Engineer: The target is a bacterial four helix bundle protein, with this sequence: MYDLEQRTLEFTKKINRYVSSLPKNISNMENGKQLIRSGGSVGANYREANDNLGKNDFLMRIKISRKEAKETIFWLELTEPLQENIPIKQNLLQEAEELMKIFSAILKNSK

The starting binder is this nanobody: QLQLVESGGGLVQPGGSLRLSCEASGFTVRNYDIYWYRQAPGKQRELVAFILINGAIYYADSVKGRFTISRDNAKNTVYLQMNSLRPEDTAIYYCAKSASGSSTGLLYWGKGTPVTVSS

Computed backbone of the complex, before any changes:
């Protein structure tokens, strides 16, 4: 049950390192702040889901984690990394999309 | 020692079938989310299917209806049944699990099993 807690934690760590690597211009600084917030919220809400107050709370927290993963895609796409870090951006985009699929599967199975 | 060993790959004609196996050792497969990925030459690895601890299942749109994932807890193995294979399914197939506690990566990967679909 806790494997996804580790996966989302590693996702957040990689986002933080990616944002630290961004060229410091106005758009990267502002979008990077949003990216750190949304990326961290994915795992934080998932951990809240695992400590839920009941089934409805669990489902709500999973929906929030999925929404934050979708928002993280948006902020990732707005960042402009150095050429050498474009593969890192693409890997993070892919991970966020996979996390959305995982959360959707949890919701579908948890009727 | 944690290990994931994929097997069952090979050469098959379009329309054929293969069953891939992902045998786990050093951990109980039921206690982890298990993912199948594939990587075609020159492309990024892509998620194909997964089965979560609670039994939730996902299939990529490109394989939905043709591939079936299943878990056999007695054999500590996850299967990927691949039917109606197409040349576009040609790739190295990997099973993976979430890293837990002892790994520096996002996922713990097997070595992969190659699948070639050609006439």

Analyst: All the structures and binding effects discussed here are predictions, not measurements.

Engineer: With each chain numbered sequentially, the first substitution is L52F, in the binder's CDR2. Can this mutant out-bind the starting design?

Analyst: No, it is predicted to fall far short. Leu52 rests against the target's Ile102 and Ile106, a hydrophobic pair one helical turn apart. With phenylalanine there, the binder has no reliable placement. The ring is hydrophobic too, so its size or shape is the likely problem. The starting sequence remains the working design.

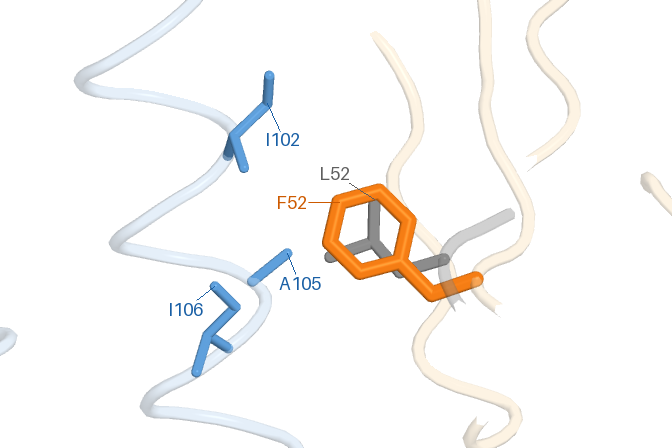
L52F is shown with the old side chain in gray, the new one in orange, and target residues Ile102, Ala105 and Ile106 in blue. Only one of the repeated predictions is pictured each time, with dashes for its possible hydrogen bonds; the text goes by what most predictions agree on, which may be fewer bonds.

Engineer: Will G55T, also in CDR2, let the binder engage the target more strongly?

Analyst: No, about as strongly, by prediction. Gly55 only grazes the target's Asn109, and threonine does the same. The added side chain seems to be accommodated without finding a partner, so glycine stays.

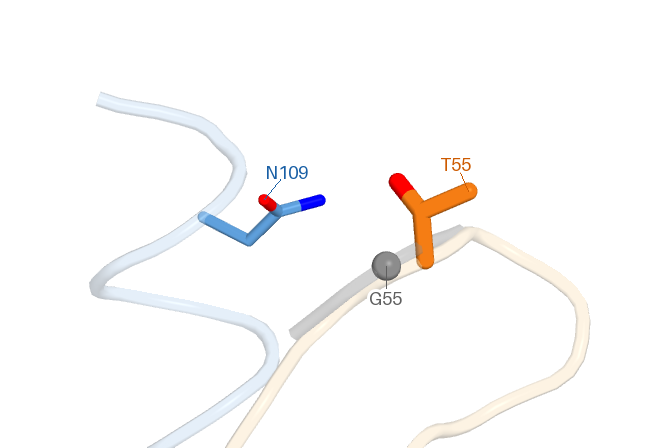
G55T is shown with the target's Asn109.

Engineer: Is the I53W mutant, in the same loop, a stronger binder?

Analyst: Yes, it is predicted to be stronger, and I53W enters the working design. Ile53 brushes the target's Met1, whereas the larger, aromatic Trp53 makes no consistent contact. The binder's Leu106 also loses its contact with target Glu10. These changes don't explain the gain.

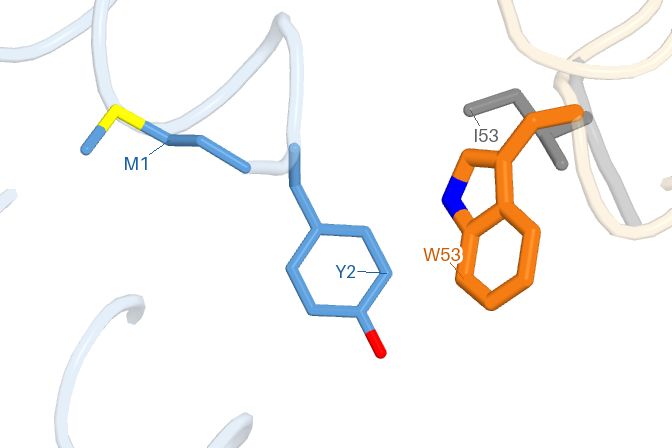
I53W is shown with the target's Met1 and Tyr2.

Engineer: Can the F50Y mutant, in CDR2, out-bind this new working design?

Analyst: No, its predicted binding falls far short. Phe50 lies against the target's Lys101, Ile102 and Ala105, while the tyrosine version yields no trustworthy complex. Tyrosine adds only a hydroxyl, which suggests that this largely nonpolar site lacks either the room or a hydrogen-bond partner for it.

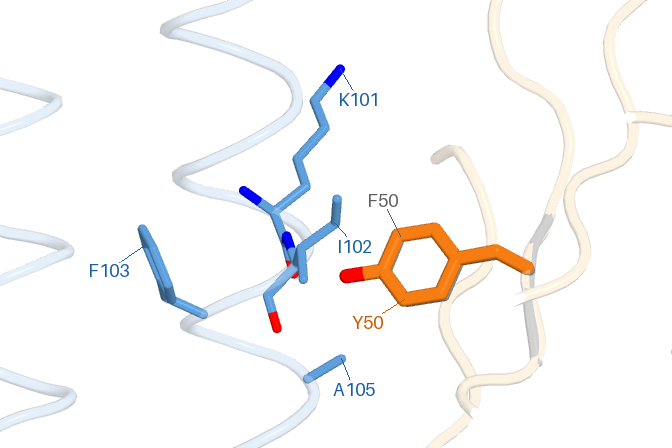
F50Y is overlaid on the earlier design's pose, with target Lys101, Ile102, Phe103 and Ala105.

Engineer: Will Y35L, in CDR1, let the binder engage more strongly?

Analyst: No, it is expected to engage far less strongly. Tyr35 hydrogen-bonds to the target's Arg7 and leans on its Ile102, linking two helices. With leucine, the binder's position becomes uncertain. Leucine is shorter and has neither ring nor hydroxyl, so it probably cannot span those partners.

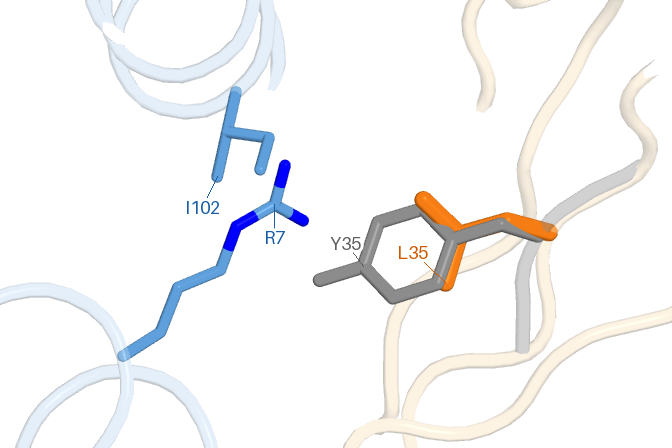
Y35L is shown with the target's Arg7 and Ile102.

Engineer: Is the D33N mutant, also in CDR1, a stronger binder?

Analyst: Yes, stronger in the predictions. In the working design, Asp33 sits near the target's Asp3, bringing two negative charges together. Asn33 instead nestles against Asp3 and makes a hydrogen bond with it that involves the backbone. Removing the charge while keeping a similar shape plausibly relieves repulsion. The binder's Trp53 also now meets target Ile106, and its Leu106 regains target Glu10. D33N is carried forward.

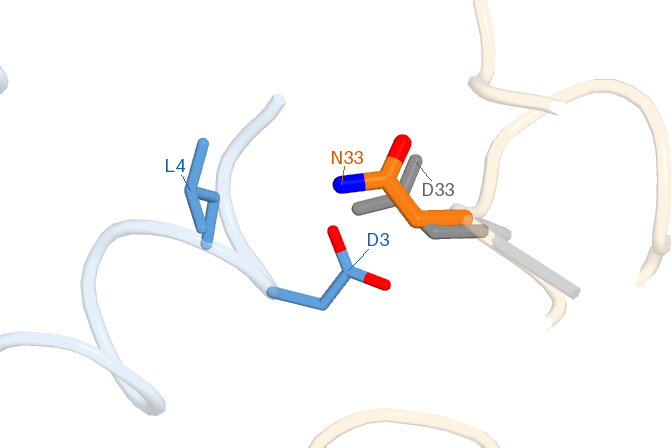
D33N is shown with the target's Asp3 and Leu4.

Engineer: Can the S102N mutant, in CDR3, out-bind the working design?

Analyst: No, the prediction is a tie. Neither serine nor asparagine at the binder's position 102 keeps hold of the target, so exchanging these polar side chains probably matters little to the interface. Serine stays.

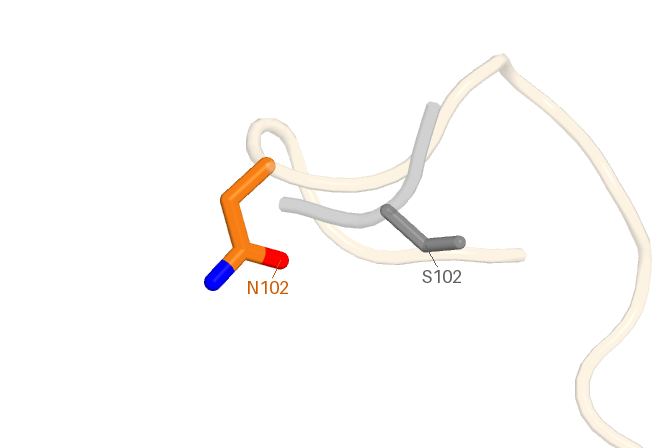
S102N is shown with the old binder overlaid on the new pose and no target residue near enough to draw.

Engineer: Will A56D, in CDR2, let the binder engage more strongly?

Analyst: No, far less strongly, as modelled. The methyl group of Ala56 tucks against the target's Ala105 and Asn109, and the aspartate mutant has no dependable binding arrangement. A larger, charged group may crowd that close approach, and shedding its surrounding water would be costly.

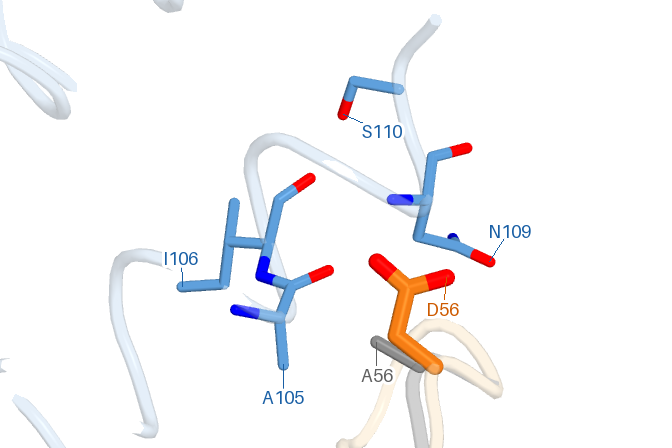
A56D is overlaid on the earlier design's pose, with target Ala105, Ile106, Asn109 and Ser110.

Engineer: Back in CDR1, is the N33R mutant a stronger binder?

Analyst: No, it is predicted to be much weaker. Asn33 touches and hydrogen-bonds to the target's Asp3, but with arginine no convincing complex emerges. A positive charge might seem ideal beside Asp3, yet arginine is probably too long for the space. Compact, neutral asparagine fares better than either charged residue, and it stays.

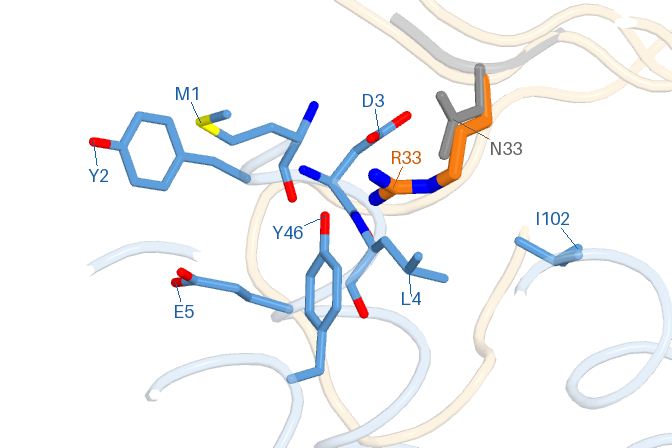
N33R is overlaid on the earlier design's pose, with target residues including Asp3, Leu4, Tyr46 and Ile102.

Engineer: Can the G55H mutant, in CDR2, out-bind the working design?

Analyst: No, it ties in computed binding. Histidine, like glycine, only skims the target's Asn109, and a hydrogen bond from the binder's framework Gln44 to target Asn91 disappears. Since threonine also makes little difference, position 55 looks like a tolerant edge of the interface. Glycine is kept.

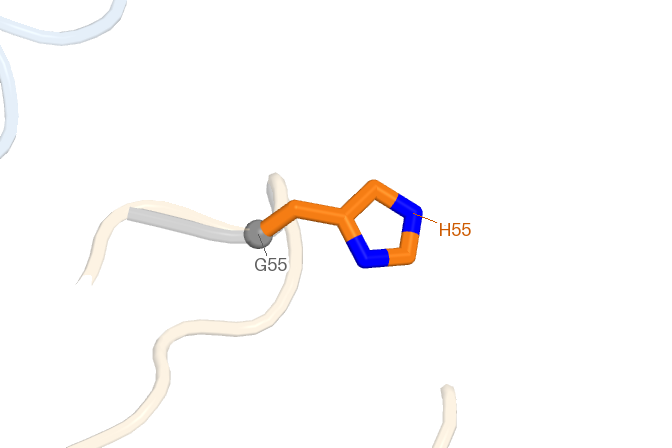
G55H is shown with no target residue near enough to draw.

Engineer: Will Y32S, in CDR1, let the binder engage more strongly?

Analyst: Yes, more strongly, according to the prediction. Tyr32 lies against the target's Asp3, which the small serine hardly reaches. However, Lys97 in the binder's CDR3 now forms a salt bridge with Asp3. Removing the ring may let those opposite charges meet, apparently outweighing the loss of the hydrogen bond from binder Gln44 to target Asn91. Y32S joins the working design.

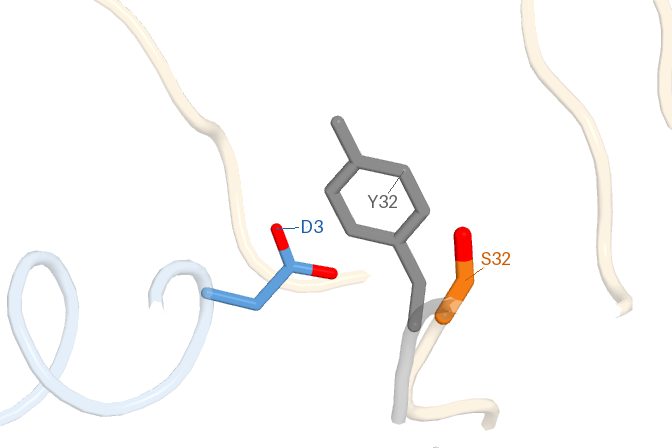
Y32S is shown with the target's Asp3.

Engineer: Is the F50W mutant, in CDR2, a stronger binder?

Analyst: No, it is a far weaker binder in the predictions. Phe50 fits against the target's Lys101, Ile102 and Ala105, whereas tryptophan leaves the binder without a credible placement. Its double ring is presumably too bulky, so being aromatic does not seem to be enough.

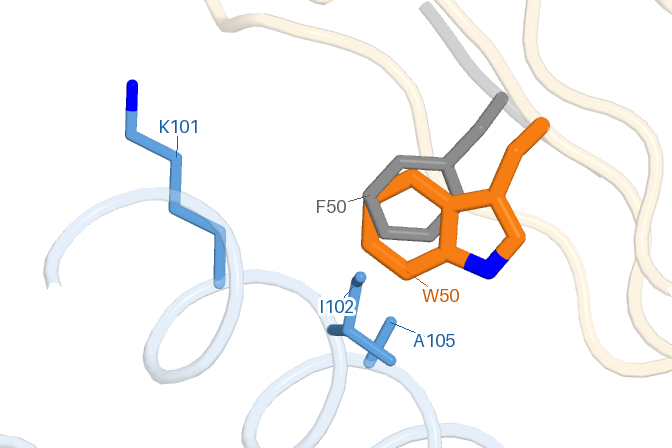
F50W is shown with the target's Lys101, Ile102 and Ala105.

Engineer: With Asn33 and Ser32 now in the binder, can an F50Y mutant out-bind the working design?

Analyst: No, it is again predicted to fall far short. Phenylalanine's contacts with target Lys101, Ile102 and Ala105 give way to an uncertain complex. Getting the same outcome after the CDR1 changes points to a local problem with the hydroxyl.

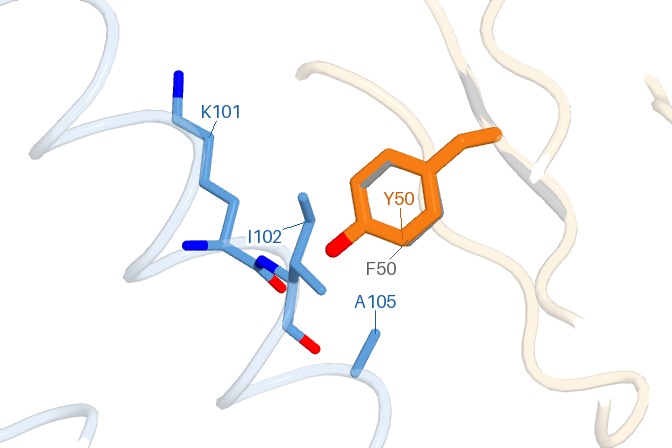
F50Y is overlaid on the earlier design's pose, with target Lys101, Ile102 and Ala105.

Engineer: Will Y35M, in CDR1, let the binder engage more strongly?

Analyst: No, it is expected to engage less strongly. At this stage Tyr35 presses against the target's Arg7 and Ile102, and methionine only brushes them. The binder also loses Tyr37's hydrogen bond and Leu107's contact with target Arg7, along with Gln44's contact with target Gln94. Taken with the leucine result, this suggests that the rigid ring both fills the site and supports nearby contacts. Tyrosine stays.

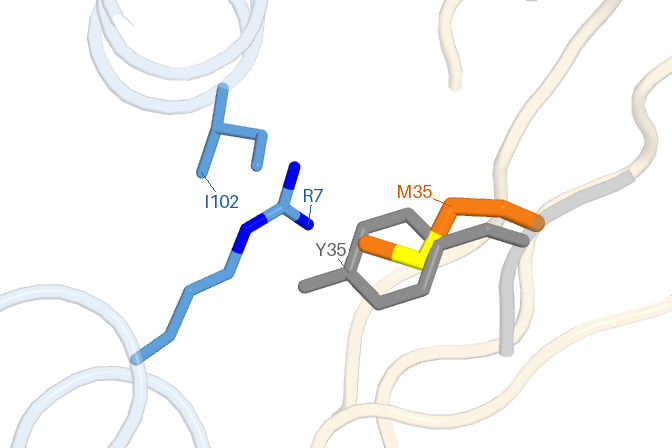
Y35M is shown with the target's Arg7 and Ile102.

Engineer: Is the F50V mutant, in CDR2, a stronger binder?

Analyst: No, its modelled binding is much weaker. Where phenylalanine covers the target's Lys101, Ile102 and Ala105, valine just reaches Ile102, and binder Ala56 loses touch with target Ala105. Valine is nonpolar but probably too small. Together with tyrosine and tryptophan, it implies a site closely matched to phenylalanine.

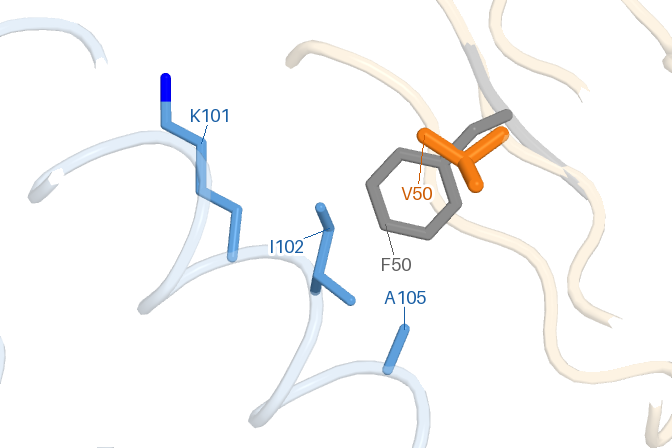
F50V is shown with the target's Lys101, Ile102 and Ala105.

Engineer: Can the A56Y mutant, in CDR2, out-bind the working design?

Analyst: No, it falls far short in predicted binding. Alanine sits against the target's Ala105 and Asn109. Tyrosine instead lies along target Ile106 and Asn109, hydrogen-bonding to the Asn109 backbone and to Ser110, while binder Gln44 regains its hydrogen bond to target Asn91. These added contacts don't account for the drop. Since aspartate also fares badly, the close approach that a small residue allows may matter more.

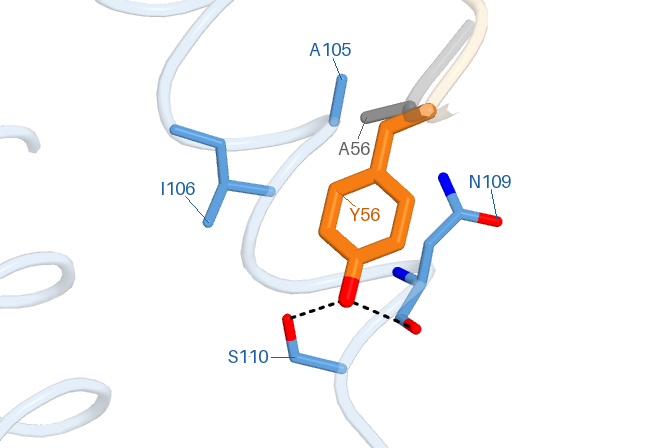
A56Y is shown with the target's Ala105, Ile106, Asn109 and Ser110.

Engineer: Which design comes out best overall?

Analyst: The one carrying I53W, D33N and Y32S. It is predicted to bind far better than the start, and its interface is modelled with confidence. Its sequence is: QLQLVESGGGLVQPGGSLRLSCEASGFTVRNSNIYWYRQAPGKQRELVAFILWNGAIYYADSVKGRFTISRDNAKNTVYLQMNSLRPEDTAIYYCAKSASGSSTGLLYWGKGTPVTVSS

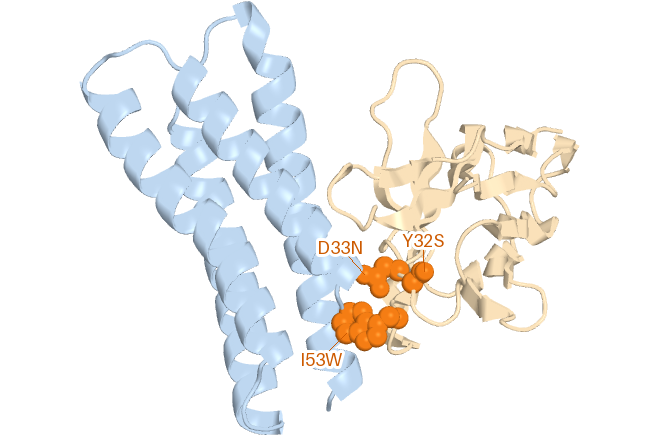
The whole final complex is shown with the target in pale blue, the binder in pale orange, and the side chains that differ from the start as orange spheres.

Engineer: What does this target want from a binder?

Analyst: The predictions favor closely fitted, nonpolar side chains along the target helix from Lys101 to Asn109. In the binder, that means phenylalanine at 50, leucine at 52 and a small alanine at 56. Tryptophan is favored at 53 and ends up against target Met1 and Ile106, though the reason for its initial gain is unclear. Tyrosine is preferred at 35, where it spans target Arg7 and Ile102.

Around the target's Asp3, they favor neutral asparagine at binder position 33 and small serine at 32, with Lys97 supplying the opposite charge. The framework takes part too, with Tyr37 and Leu47 on target Glu98, and Gln44 and Arg45 on target Gln94, although no substitution tests those positions.

In the binder, the predictions argue against aspartate or arginine at 33, extra bulk at 52 or 56, losing the ring at 35, and changing the size or polarity of Phe50. The substitutions tried at its positions 55 and 102 are tolerated but bring no predicted gain.